The starting design is a 65-residue minibinder that rests two helices against its target, the hydrogenase maturation peptidase HycI from Methanobacteriales.

Starting design: SPSKEEIQLVEEFKFFKKEYKKYNKLMKNGKLKEEKKELFEFIKRVYFELLKKVREKGLERLLAQ

Target: MLKKKLDDFLTDCRRLLVLTVGNELRGDDGLGPYLASLLREPLTGMGHVLIDAGTVPENFTGSIRKEKPSHILIVDAVQMEAEPGTSGFIERERISEYSISTHAMPISFLVKYLEEQGDYRIALIGIQPENLEFGRGLSPRVEGAVHELASLILKALES

This is the structural model for those sequences.
């Protein structure tokens, strides 16, 4: 399911920009920055881009525009009422259905802002967090999900 | 009690109100960096759109939090 949706999303991908969002100081909300640490080198080696935006992704739209990606994949912790570590591909039309408990701009508005600035194919992958407490690292299930997602992204780009 | 959609609208409004006030103060003081002007115009537009929706739906009572 996730693999197929990701493969379909990446059809005709000339240049992927992975935009990771999250607060590394708040437990599983650090999953985006952790994914960034896994993907930066291999993505760059393939001619793709990673931007770790922390909690202020709206500040990186200039950098995104300069990179001229064909595709933007946003990755964030998302409350989906699912088991912790569950990953979901969230279609553009449904992004507004998901609330975010971070201090970041709501993703639906970030996407609207990006769409005003360029012709990008945009999707969101959410991972269900277990714990968002300050000072905690990633829970094992969420950490495992991040590794699985990194592998899926790299495999999808290699095909 | 308010619906999930009403709660989400109020929280979105609170975020953009805080951001609008921050950037508007910088603009009025001559301190808004050039690279932030496009973002400020977007935030301003969204803030006033959300303010209108909050007023039309009568949700001002939820803003006291």

Binder residues F15, F16, L39 and F42 cover a largely hydrophobic patch around target M105, F109 and Y113. Binder E38 and R45 form salt bridges with target R65 and E116, respectively. All structures and outcomes here come from computed predictions, not from measurements of binding.

## Variant 1

Problem: Binder F42 lies against target M105, F109, Y113 and E116, and binder V46 against F109. What do F42I and V46F do?

Solution: The model finds binding much less likely. I42 retains only target Y113, while F46 touches target F109 and K112. A ring at 46 apparently cannot replace the one at 42.

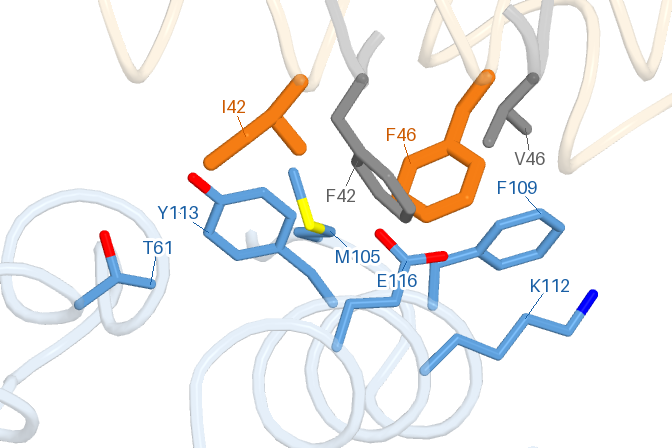
F42I and V46F near target F109, K112 and Y113, with old side chains gray, new ones orange and target residues blue. Dashes in these pictures mark polar contacts in a single prediction; the text goes by what most predictions agree on, which may be fewer bonds.

## Variant 2

Problem: Binder F16 and F42 share target M105 and F109, while binder E38 engages target R65 and Q117. How do F16I, E38Y and F42E fare?

Solution: Predicted binding is far less likely, and no reliable pose emerges. Placing a charge on the hydrophobic patch may contribute.

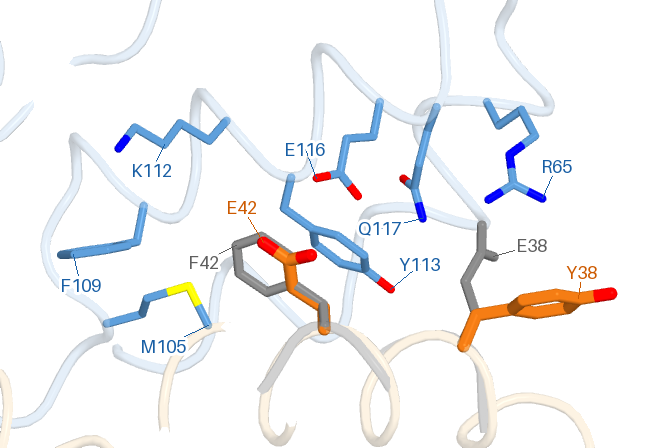
E38Y and F42E, overlaid on the earlier pose, near target R65 and F109.

## Variant 3

Problem: Binder L39 touches target E58 and Y113, sharing the latter with binder F42. What if L39F and F42I move the aromatic ring?

Solution: This variant is much less likely to bind, by the model, and cannot be placed confidently. Both positions stay hydrophobic, suggesting that shape matters too.

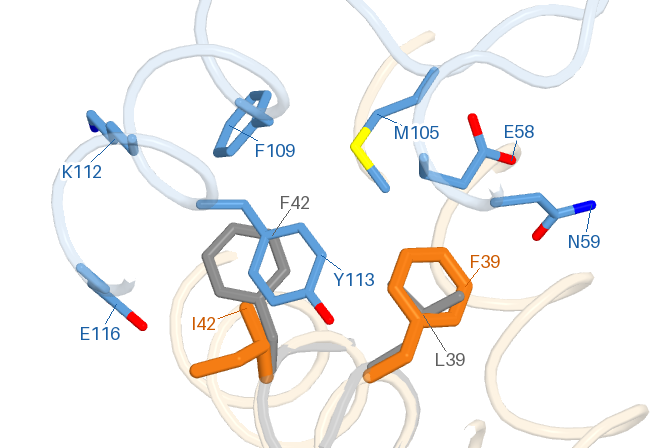
L39F and F42I, overlaid on the earlier pose, near target E58 and Y113.

## Variant 4

Problem: Binder F15 covers target loop residues A104, M105 and P106, and binder L39 meets target Y113. What follows from F15I and L39N?

Solution: The modelled likelihood of binding falls sharply, leaving the pose uncertain. Less loop coverage or a polar residue at 39 could be responsible.

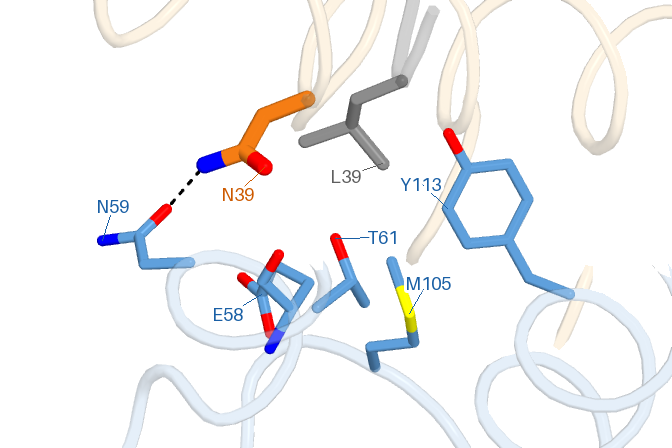
L39N beside target E58 and Y113.

## Variant 5

Problem: Binder E12 and F42 both contact target F109. How do E12R and F42N compare?

Solution: Binding becomes far less likely in the model, with no dependable pose. Asparagine probably cannot reproduce the ring's packing, though the charge reversal may also matter.

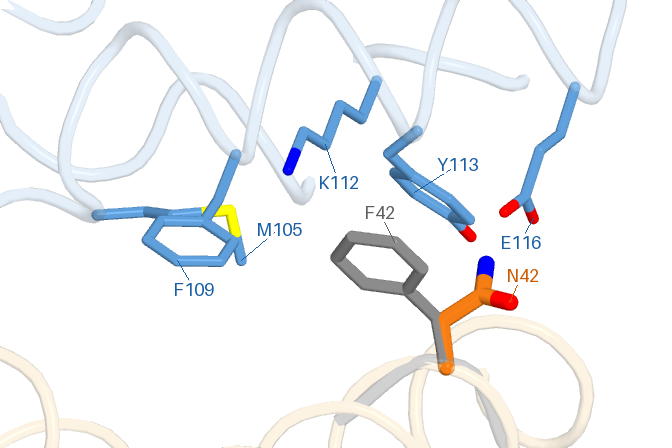
F42N, overlaid on the earlier pose, near target F109 and Y113.

## Variant 6

Problem: Binder L50, like F42, rests on target F109. What happens with F42M and L50V?

Solution: The model rates binding much less likely and settles on no pose. Flexible methionine and shorter valine may cover the patch less fully.

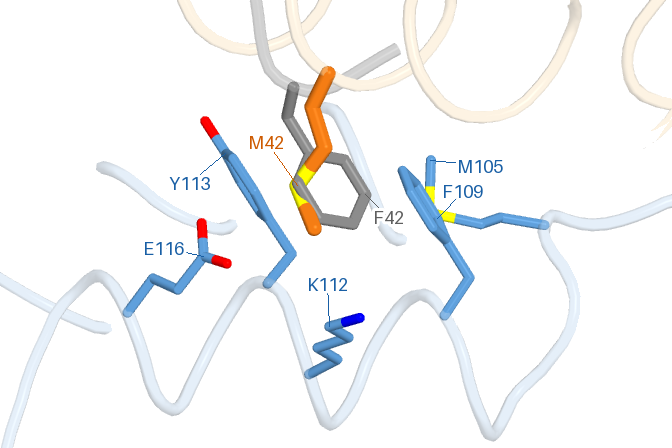
F42M beside target M105, F109 and Y113.

## Variant 7

Problem: Binder E38 pairs with target R65, while binder L39 and F42 contact target Y113. What do E38D, L39W and F42M bring?

Solution: Binding is predicted to be far less likely. With placement uncertain, the effects of a shorter acid, a bulky tryptophan and a lost ring remain unresolved.

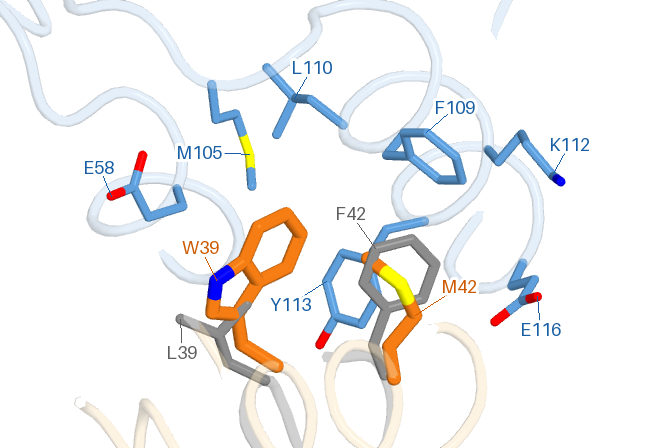
L39W and F42M near target M105 and Y113.

## Variant 8

Problem: Binder F15 and F16 share target M105, and binder L39 touches target E58 and Y113. How do F15H, F16Y and L39F perform?

Solution: The computed chance of binding drops steeply, and no clear pose results. More polar rings may suit target M105 poorly, or F39 may crowd its site.

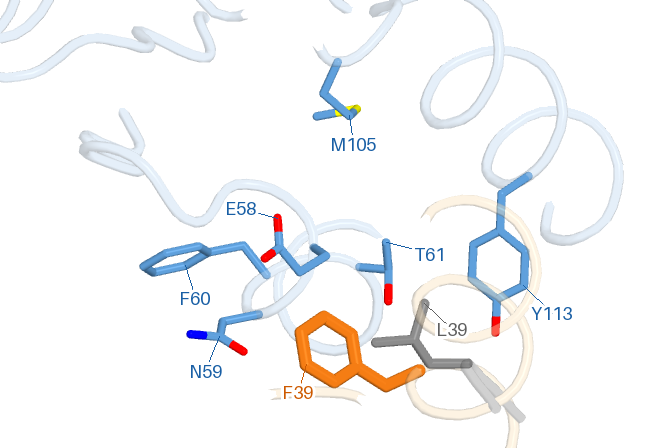
L39F near target E58, M105 and Y113.

## Variant 9

Problem: Binder E12 and F42 meet target F109, and binder F15 covers the target loop. What is the effect of E12M, F15G and F42R?

Solution: By the model, this variant is far less likely to bind and has no trustworthy pose. Removing both rings plausibly strips away central packing.

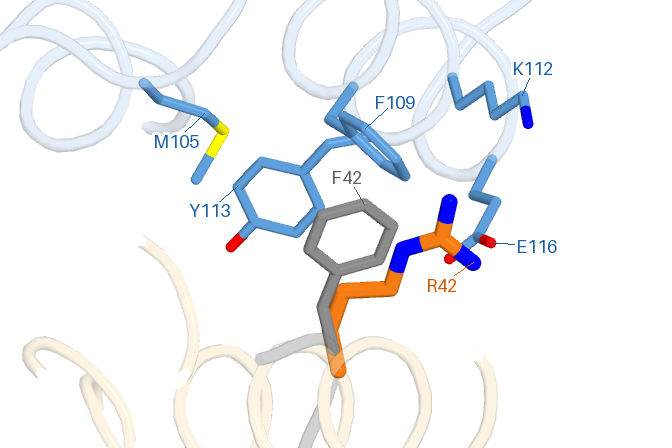
F42R, overlaid on the earlier pose, near target F109 and K112.

## Variant 10

Problem: Binder F15 lies on target A104, M105 and P106, and binder K36 hydrogen-bonds to target N59. How do F15W and K36F fare?

Solution: The variant is more likely to bind, by the model, and both mutations carry forward. W15 keeps the loop contacts, reaches target E58 and hydrogen-bonds to the backbone of target H103 and A104. F36 rests against N59, and binder E12 and F16 now touch target P106. Tryptophan's larger ring and NH donor may suit the loop, but neither mutation is tested alone.

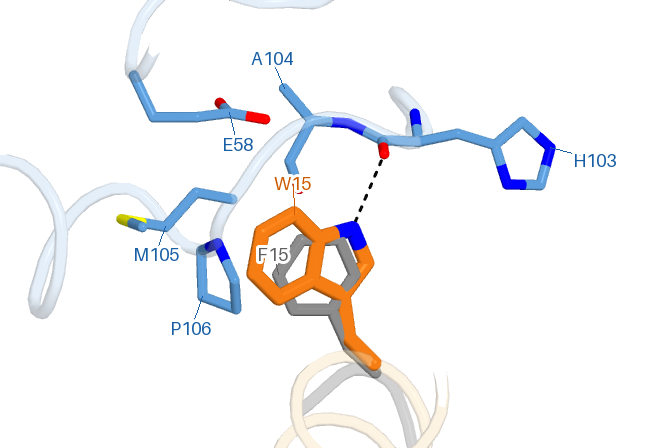
F15W beside target E58, H103, A104, M105 and P106.

## Variant 11

Problem: Binder F16 touches target M105, P106 and F109, while binder F36 and V46 meet target N59 and F109, respectively. What do F16M, F36I and V46I do?

Solution: Predicted binding is much less likely than for the best design so far. M16 keeps only F109 and I36 has no stable contact, although I46 adds target K112. Binder F42 also loses M105, suggesting that the hydrophobic cluster loosens.

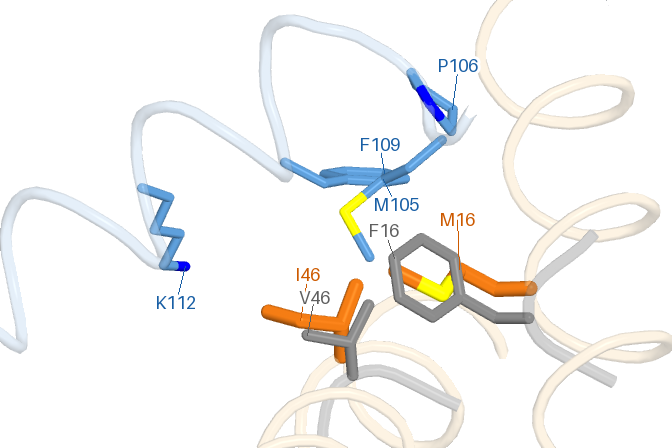
F16M and V46I near target M105, F109 and K112.

## Variant 12

Problem: Binder F36 touches target N59, and binder L39 and F42 share target Y113. What follows from F36L, L39F and F42M?

Solution: The model makes binding far less likely and offers no firm pose. Hydrophobicity alone again seems insufficient.

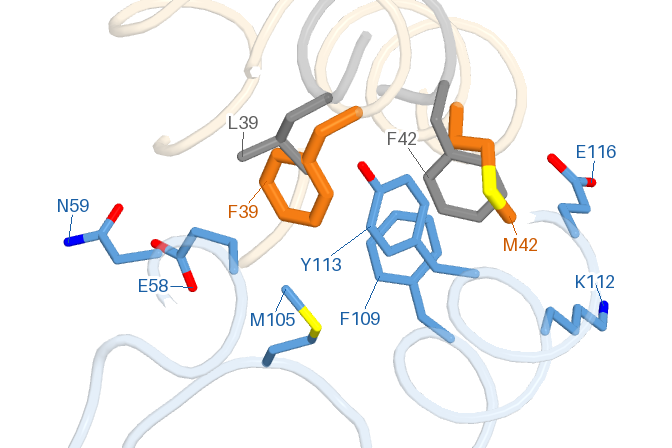
L39F and F42M near target E58, F109 and Y113.

## Variant 13

Problem: Binder F16 and L39 cover the hydrophobic patch, and binder E38 pairs with target R65. How do F16L, E38Y and L39N compare?

Solution: Modelled binding becomes much less likely, with the pose unresolved. Reduced nonpolar surface and loss of the acid may both contribute.

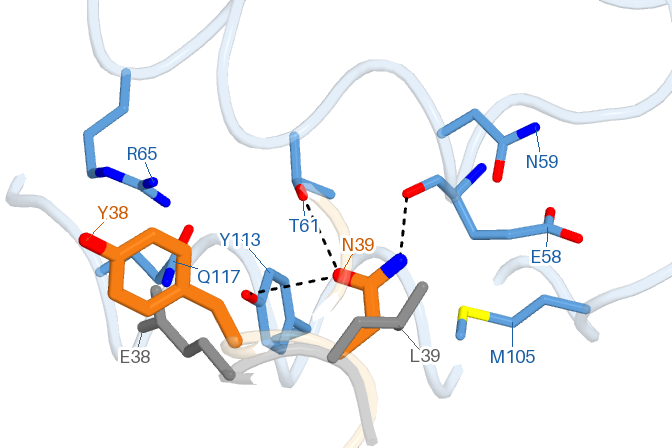
E38Y and L39N near target R65, Y113 and Q117.

## Variant 14

Problem: Binder E19 sits near target E58, binder K22 has no stable contact, and binder Y23 grazes target N59. What happens with E19R, K22E and Y23D?

Solution: Binding is more likely, by the model, and all three mutations join the best design so far. R19 lies against E58, forms a salt bridge with it and hydrogen-bonds to N59. Neither E22 nor D23 steadily touches the target. Turning repulsion into attraction is a plausible explanation, though E19R is not tested alone.

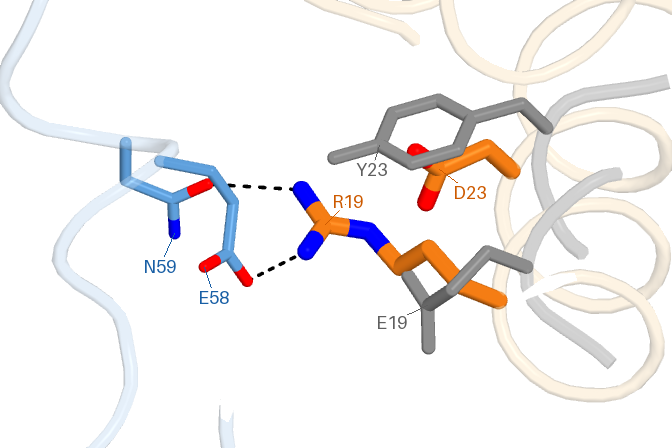
E19R and Y23D near target E58 and N59.

## Variant 15

Problem: Binder F16, E38 and L39 have partners including target M105, R65 and Y113, respectively. What do F16Y, E38R and L39F bring?

Solution: The predicted likelihood of binding falls greatly, and the pose is uncertain. R38 may repel target R65, while the other mutations could disturb packing.

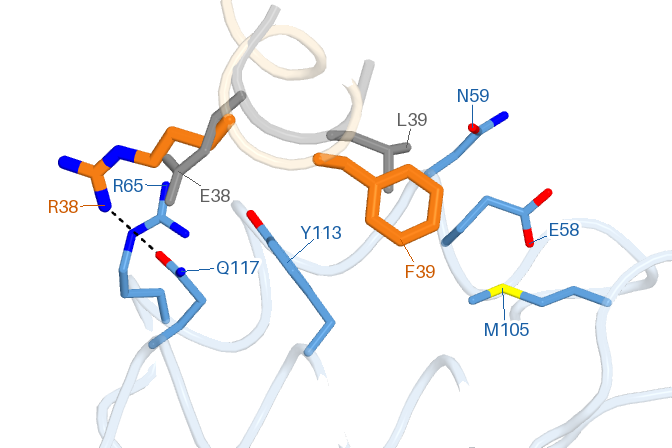
E38R and L39F near target R65 and Y113.

## Variant 16

Problem: Binder W15 covers target E58 and the loop, while binder F36 and I43 touch target N59 and M105, respectively. How do W15Y, F36T and I43Y fare?

Solution: This variant is less likely to bind, by the model. Y15 still covers the loop and hydrogen-bonds to E58 and the M105 backbone, and Y43 retains M105. However, T36 loses N59, and binder R19 loses its E58 packing and N59 hydrogen bond, which may explain the decline.

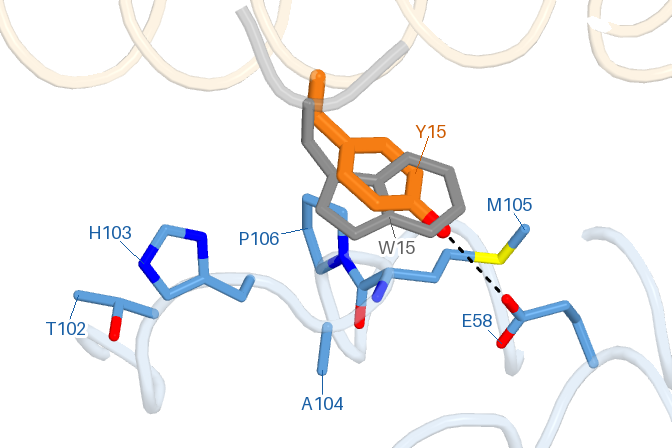
W15Y beside target E58, A104, M105 and P106.

## What the target wants

The best design overall is variant 14, carrying F15W, E19R, K22E, Y23D and K36F. By the model, it has a confident interface and is far more likely to bind than the starting design.

Final design: SPSKEEIQLVEEFKWFKKRYKEDNKLMKNGKLKEEFKELFEFIKRVYFELLKKVREKGLERLLAQ

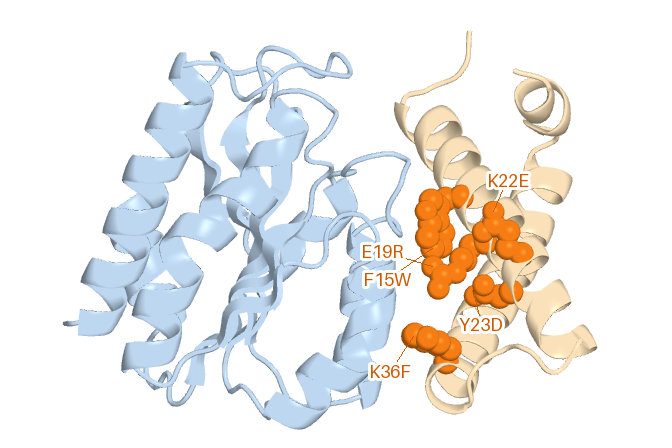
The final complex, with the target pale blue, the binder pale orange and mutated side chains as orange spheres.

The predictions favor a hydrophobic core of binder F16, L39 and F42, supported by I43, V46 and L50, over target M105, F109 and Y113. They also favor tryptophan at 15 against the target loop, together with phenylalanine at 36 beside target N59. At the rim they favor complementary charges, with binder R19, E38 and R45 facing target E58, R65 and E116, respectively.

They argue against like charges at the rim and against polar or reshaped side chains in the core. Every variant altering binder F16, L39 or F42 is predicted to be far less likely to bind, although mutations always come in groups, so each position's share remains an inference.